The target was the bacterial N-acetyltransferase GCN5: MRGEPGTILGFIKMGPVDFDLPPDQPTDDAVELHQLYVAEAAKGTGVAAALMDWGIAWARARASILYLSVFVDNDRAQAFYRRYGFVDVGRNAFRVGNHIDEDRFFRLDL

The starting design was an 82-residue minibinder: RKKPFNNLHTWLIFLGKGYPILITIDGDNPDPAIDFLIEEGPELLSKLKEPDVEVVIDIDDDDDDETIKRKAREEIEKVIKQ

In silico complex, binder last:
Amino acid sequence: MRGEPGTILGFIKMGPVDFDLPPDQPTDDAVELHQLYVAEAAKGTGVAAALMDWGIAWARARASILYLSVFVDNDRAQAFYRRYGFVDVGRNAFRVGNHIDEDRFFRLDL
Amino acid sequence: RKKPFNNLHTWLIFLGKGYPILITIDGDNPDPAIDFLIEEGPELLSKLKEPDVEVVIDIDDDDDDETIKRKAREEIEKVIKQ
Repeated sequence: MRGEPGTILGFIKMGPVDFDLPPDQPTDDAVELHQLYVAEAAKGTGVAAALMDWGIAWARARASILYLSVFVDNDRAQAFYRRYGFVDVGRNAFRVGNHIDEDRFFRLDL
Repeated sequence: RKKPFNNLHTWLIFLGKGYPILITIDGDNPDPAIDFLIEEGPELLSKLKEPDVEVVIDIDDDDDDETIKRKAREEIEKVIKQ
């Protein structure tokens, strides 16, 4: 693993579901991947996979469903999530003035 | 009835030394602790000698930002000194 002591290569933030899902999606036994960050210098090194593996294990111990949101234009992240078995379950149209930034909700059944 | 998982936040931070660290922030206002962890935490956390250490930061409703940051530092330092 390359990097100096005290340098963050990446992190994953997990917690309760904190977004409005489509009405057919349950939340009672679900958790959310809030953020997955990988530093530019650590991209392509397996850090994202290691963090996701930890996050899925964390979620499996606590819930039957793991949700995340990903920006509709972020093809690379969506492909990464699909490799783990996440499926697209819809979108949250969130208005900011007259413009809508659109996220897709992805779901993994644990 | 099981207790809901409503206001706990759990982090896994990957450091250059390869030890993941689990940090849990217990409270309704976690953002100042998260800011501290991003900005100053990596150097402190690199001093942990043991894997699988959990650091828990308890935040009170009336804590201001500087109090929350101080609590975060204190909890990390306690684990370093063990």

The site combined an exposed target strand, Leu9 to Gly15, with a neighbouring helix bearing Ala50, Leu51, Trp54 and Trp58. The binder's first strand paired with that strand through backbone hydrogen bonds. All structures and binding effects here came from models, and experiments might show otherwise. Replacements name binder residues, and the partners they touch belong to the target.

We began with p.Phe14Tyr + p.Leu37Pro + p.Glu43Arg. Phe14 had paired with target Leu9 and Gly10 and rested on Val47, Ala50 and Leu51, while the other two, in the binder's first helix, grazed Ile8 and Gly6. The combination was predicted to weaken binding. No reliable pose emerged; proline may have disrupted the helix, but nothing isolated it.

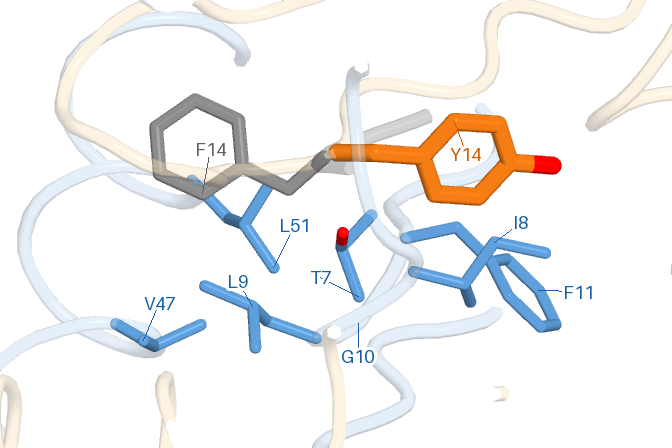
p.Phe14Tyr is shown with the old side chain gray, the new one orange, and target residues, including Leu9, Val47 and Leu51, blue. Here and below, any dashes link polar atoms that lie close in one sampled model; the text counts only contacts that most of the models share.

In p.Gly16Arg + p.Leu37Trp + p.Pro42Ser, loop residue Gly16 had hydrogen-bonded to target Thr7, Leu37 had grazed Ile8, and Pro42 had lain against Gly6 and Ile8. Predicted binding hardly moved. Arg16 traded the bond for packing on Thr7, Trp37 found no partner, and Ser42 only brushed Gly6, suggesting a tolerant edge.

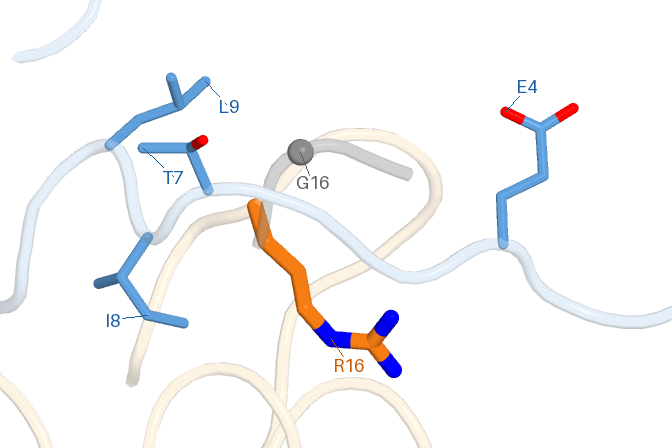
p.Gly16Arg appears beside target Glu4, Thr7, Ile8 and Leu9.

Next came p.Phe5Leu + p.Leu8Ile + p.Leu15Ala + p.Leu22Ile. Phe5 had contacted target Gly15 and Trp58, second-strand Leu22 had met Trp54, and Leu8 and Leu15 had skimmed the target strand's ends. The model left binding about unchanged. The pose shifted, with Ile8 reaching target Pro16 and Ala15 reaching Leu9, but lost backbone bonds perhaps offset those gains.

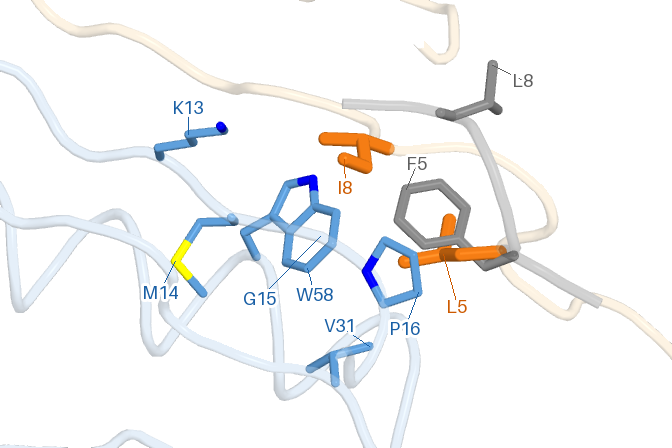
p.Phe5Leu + p.Leu8Ile is shown near target Gly15, Pro16 and Trp58.

The variant p.Phe5Leu + p.Leu15Phe revisited that loop contact with target Gly15 and Trp58 and the light touch on Thr7 to Leu9. Again, predicted binding held steady. Leu5 merely grazed Asp28 and Phe15 gained nothing, so neither position seemed to bear much load.

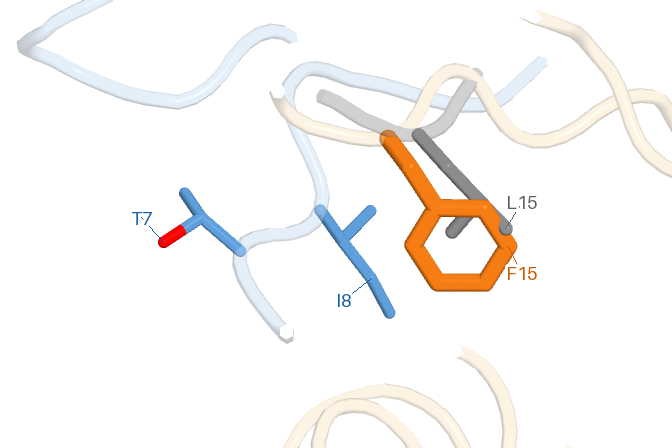
p.Leu15Phe is drawn with target Thr7 and Ile8.

With p.Trp11Leu + p.Leu12Glu we reached mid-strand, where Trp11 had covered target Phe11 and Lys13, and Leu12 had bonded to Ile12 and packed against Leu51 and Trp54. This pair was predicted to strengthen binding and became the current lead. Leu11 kept both partners, while Glu12 lost only Leu51. A smaller residue at 11 may have fitted more easily, though the contacts showed no clear gain.

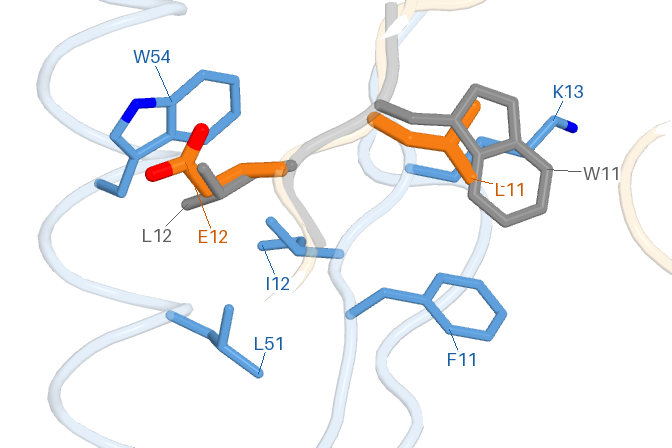
p.Trp11Leu + p.Leu12Glu is shown among target Phe11, Ile12, Lys13, Leu51 and Trp54.

On that background, p.Phe5Asp + p.Gly16Met altered loop residues that had grazed target Ala30 and Val31 and bonded to Thr7, respectively. Weaker binding was predicted. Asp5 lost contact, whereas Met16 kept its bond and added packing, and binder Asp31 gained a salt bridge to Lys13. These contacts left the decline unexplained.

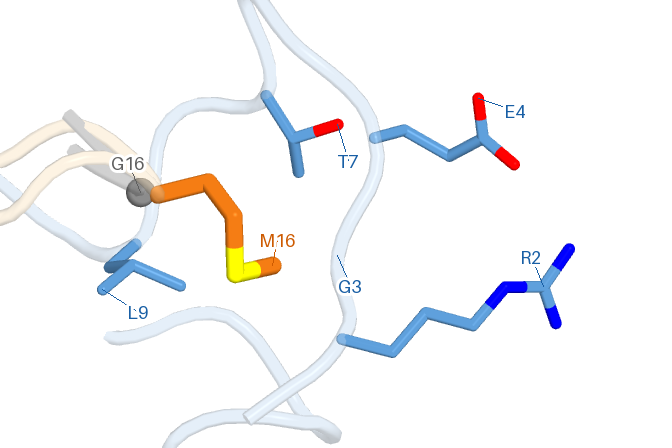
p.Gly16Met appears with target Gly3, Thr7 and Leu9.

The variant p.Glu12Ala + p.Phe14Gly + p.Lys17Glu + p.Leu22Val changed two strand-pairing residues. Glu12 and Leu22 had touched target Trp54, Phe14 had touched Ala50 and Leu51, and Lys17 had grazed Pro5. Predicted binding stayed level. Gly14 lost its helix contacts, but the backbone bonds at 12 and 14 survived and binder Pro20 reached Trp54. Strand pairing probably mattered more than the phenyl ring.

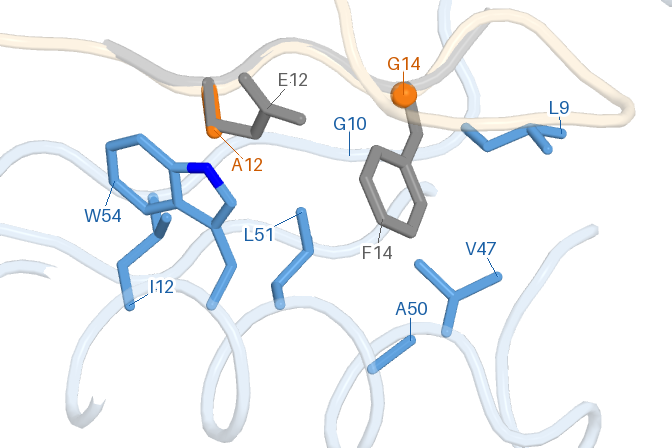
p.Glu12Ala + p.Phe14Gly is shown against target Ile12, Ala50, Leu51 and Trp54.

Then came p.Arg1Gln + p.Asn7Thr + p.Leu8Pro + p.Glu12Leu. Arg1 had been free, Asn7 and Leu8 had hovered near target Pro16, and Glu12 had contacted Ile12 and Trp54. These replacements were predicted to strengthen binding, giving a new current lead. Thr7 settled on Gly15, Pro16 and Trp58, Leu12 regained Leu51, and binder Pro4 met Asp29. Better hydrophobic coverage was a plausible cause, with no single replacement identifiable as its source.

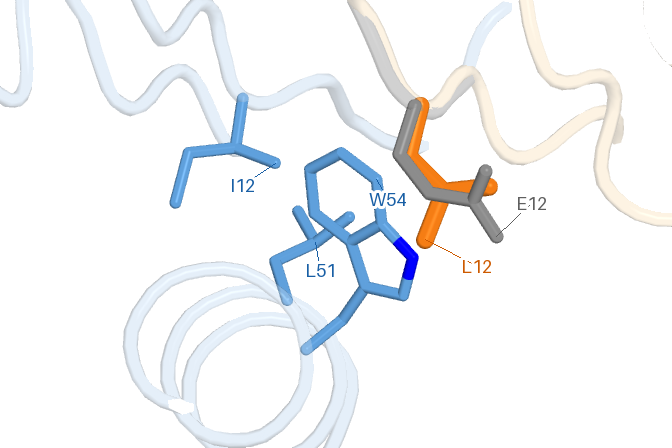
p.Glu12Leu is drawn beside target Ile12, Leu51 and Trp54.

In p.Leu12Ile + p.Leu22Pro + p.Lys47Met, Leu12 had bonded to target Ile12 and packed on Leu51 and Trp54, Leu22 had shared Trp54, and Lys47 had touched nothing. The prediction was essentially unchanged. The pose moved: binder Ile12 now faced Phe11, while Leu11 bonded to Met14 and met Trp58. An alternative pairing apparently served equally well.

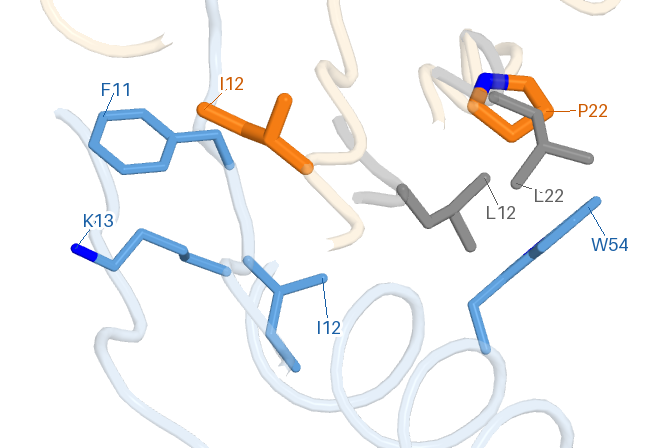
p.Leu12Ile + p.Leu22Pro is shown with target Phe11, Ile12 and Trp54, the old binder laid onto the new pose.

For p.Gln1Asn + p.Leu11Met + p.Phe14Ile, the outgoing residues had respectively grazed target Asp29, contacted Lys13, and covered Val47, Ala50 and Leu51. Binding was predicted to weaken. Met11 added Phe11, Ile14 exchanged Val47 and Ala50 for Leu9, and the Asp29 contacts vanished. Since glycine had been tolerated at 14, lost packing there was an incomplete explanation.

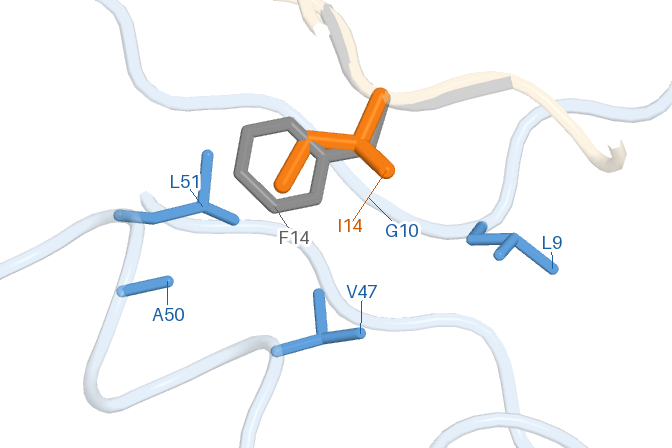
p.Phe14Ile appears among target Leu9, Val47, Ala50 and Leu51.

The variant p.His9Gln + p.Thr10Phe addressed the start of the strand. His9 had lain on target Pro16; Thr10 had hydrogen-bonded to Met14 and Trp58 and nestled against both tryptophans. The model predicted that binding would weaken sharply. Both new residues made only glancing contacts, and even Leu12 lost its backbone bond. A phenyl ring was probably too bulky for the space threonine had occupied.

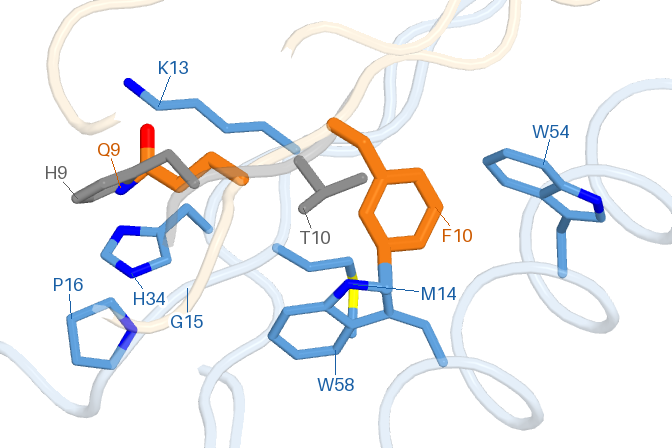
p.His9Gln + p.Thr10Phe is shown near target Met14, Pro16, Trp54 and Trp58.

With p.Pro8Lys + p.Lys17Gln we changed loop residues that had skimmed target Met14 to Pro16 and Trp58, and Glu4, respectively. This was predicted to weaken binding. Lys8 no longer reached Trp58, Gln17 had no partner, and Thr7 left Gly15 and Trp58. Proline's rigidity may have been holding that loop in place.

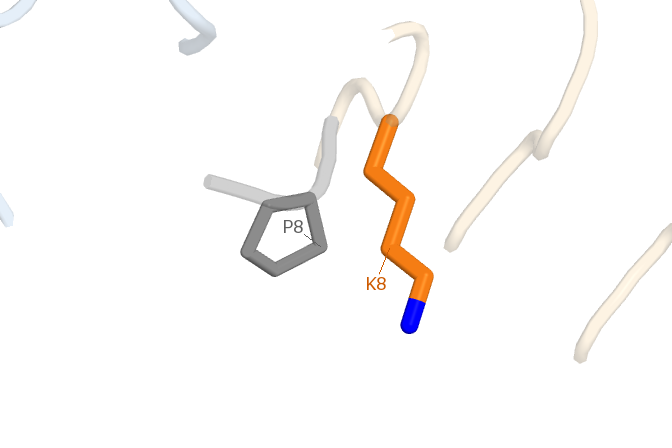
p.Pro8Lys is shown with no target residue close enough to be drawn.

In p.His9Arg + p.Leu15Pro + p.Lys17Gln, the old residues had touched target Pro16, Ile8 and, faintly, Glu4. No appreciable change in binding was predicted. Arg9 formed a salt bridge with Asp18 but approached the like-charged Lys13, while Pro15 loosened and Gln17 met Glu4 and Pro5. Gains and losses may have cancelled.

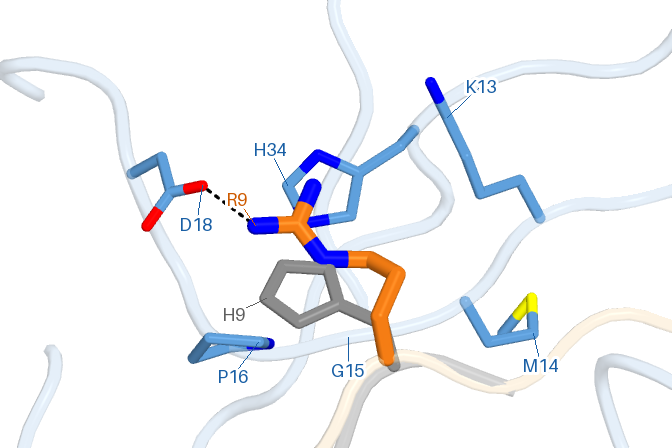
p.His9Arg is drawn with target Lys13, Pro16 and Asp18.

Next, p.Phe14Arg + p.Asp31Gln replaced the ring lying on target Val47, Ala50 and Leu51 and the helix residue salt-bridged to Lys13. Predicted binding remained much the same. Arg14 retained the backbone bonds and Leu51, and Gln31 only brushed Lys13, so neither ring nor bridge appeared essential.

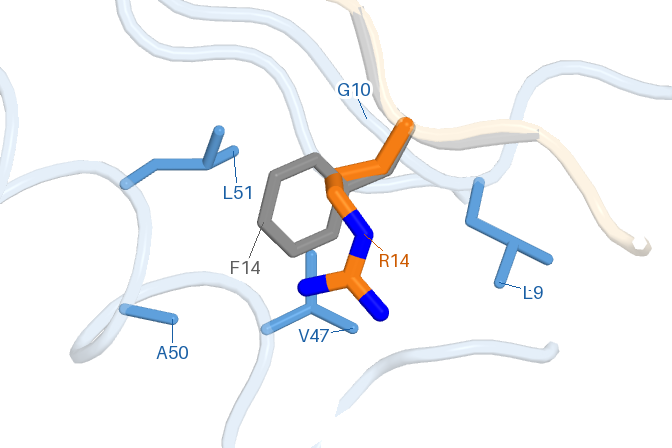
p.Phe14Arg appears beside target Leu9, Gly10 and Leu51.

The variant p.Gln1Arg + p.Leu11Trp restored two starting residues, where Gln1 had grazed target Asp29 and Leu11 had contacted Lys13. The reversal was predicted to weaken binding. Arg1 was free, and Trp11 covered Phe11 and Lys13, but binder Ile34 and Ile38 lost those same partners. The large indole may have crowded out the binder's own helix.

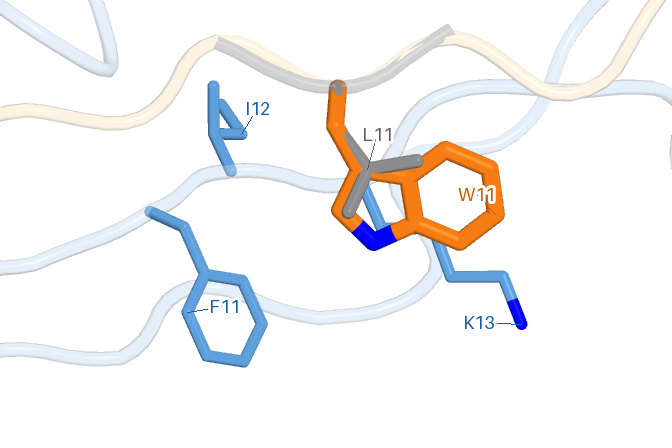
p.Leu11Trp is shown with target Phe11, Ile12 and Lys13.

In p.Gln1Asp + p.Pro4Phe + p.Leu12Phe + p.Phe14Leu, the first two positions had touched target Asp29, and the others had lain along the target helix. Predicted binding weakened. Asp1 and Phe4 made no lasting contact, Phe12 added packing on Ile12, and Leu14 kept only Leu51 on the helix. Backbone pairing persisted, and no single cause stood out.

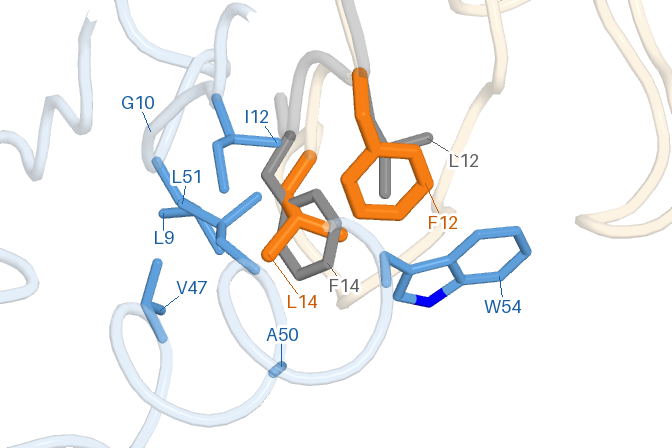
p.Leu12Phe + p.Phe14Leu is drawn against target Ile12, Ala50, Leu51 and Trp54.

Then came p.Pro4His + p.Leu12Arg + p.Ile13Glu. Pro4 had met target Asp29, Leu12 had covered Leu51 and Trp54, and Ile13 had covered Ile8 and Phe11. Binding was predicted to weaken greatly, and the model found no dependable pose. Glutamate had been tolerated at 12, but charges on both faces of the strand may have been too costly to bury.

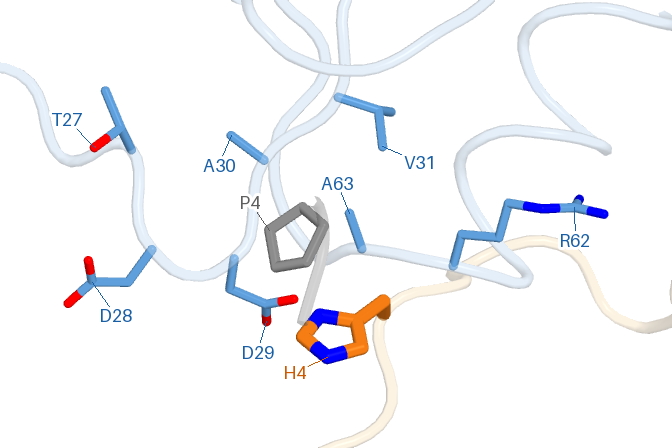
p.Pro4His is shown near target Asp28, Asp29 and Arg62, the variant laid onto the earlier design's pose.

For p.Thr10Asp + p.Leu15Tyr + p.Ile38Val, Thr10 had engaged target Met14, Trp54 and Trp58, Leu15 had touched Ile8, and Ile38 had touched Phe11. Much weaker binding was predicted. All three new residues made only faint contact, and the hydrogen bonds at 10 disappeared. A carboxylate likely suited the tryptophan surface poorly, although its companions may have contributed.

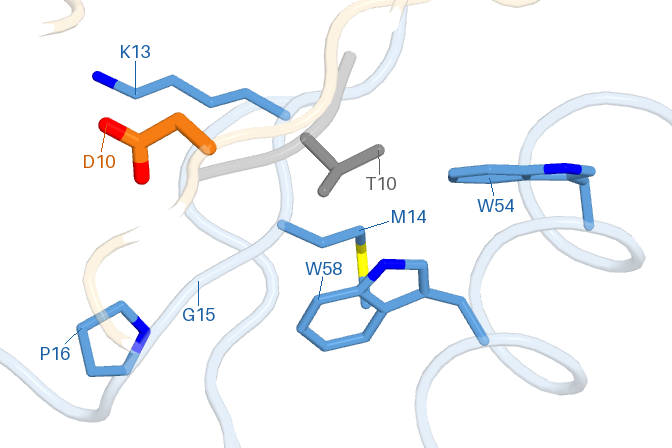
p.Thr10Asp appears with target Met14, Trp54 and Trp58.

In p.Gln1Arg + p.His9Ser + p.Leu15Ala, the old residues had grazed target Asp29 and rested on Pro16 and Ile8, respectively. This variant was predicted to strengthen binding greatly and became the current lead. The strand slid by one residue, so Ser9, Leu11 and Ile13 took over the pairing roles of Thr10, Leu12 and Phe14. Ser9 bonded to Met14 and met Trp58, Ala15 bonded to Gly6 and Thr7, and Arg1 stayed free. The two small residues probably permitted this extended pairing together, since Ala15 had appeared earlier without a gain.

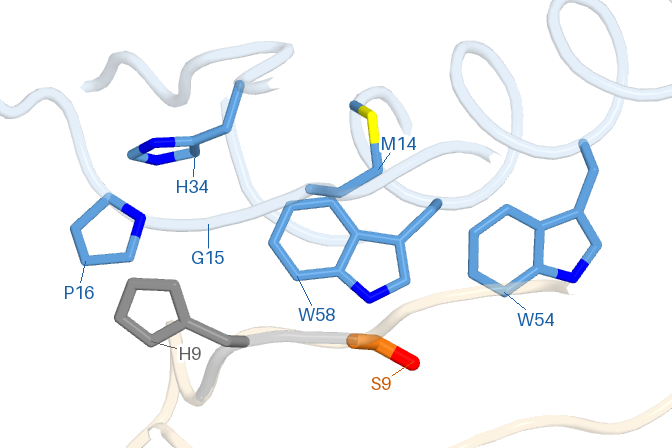
p.His9Ser is shown beside target Met14, Pro16, Trp54 and Trp58.

That variant was the best overall, with a confidently modelled interface and far stronger predicted binding than the start. It carried p.Asn7Thr + p.Leu8Pro + p.His9Ser + p.Trp11Leu + p.Leu15Ala.

Its sequence was: RKKPFNTPSTLLIFAGKGYPILITIDGDNPDPAIDFLIEEGPELLSKLKEPDVEVVIDIDDDDDDETIKRKAREEIEKVIKQ

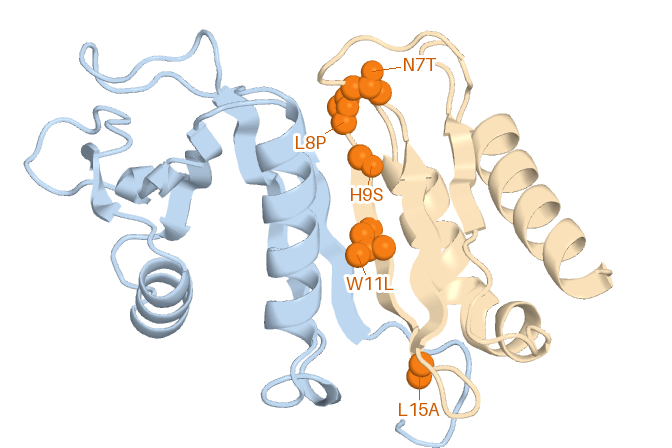
The final complex is shown with the target pale blue, the binder pale orange, and side chains differing from the start as orange spheres.

For this target, the predictions favored a binder strand paired from target Gly6 to Met14, carried by binder positions 9, 11, 13 and 15. They favored small residues at the ends, serine by Trp58 and alanine by Leu9, with aliphatic Leu11 and Ile13 against target Leu51 and, for Leu11, Trp54. On the other face, binder Thr10, Leu12 and Phe14, backed by Ile34 and Ile38, covered the surface around target Ile8 and Phe11, while Pro8 met Pro16. The salt bridge to Lys13 looked optional. The predictions argued against variants with bulk or negative charge where the strand passed Trp58, tryptophan at 11, adjacent charges in mid-strand, or proline at helix position 37, though each had been tested only alongside other replacements.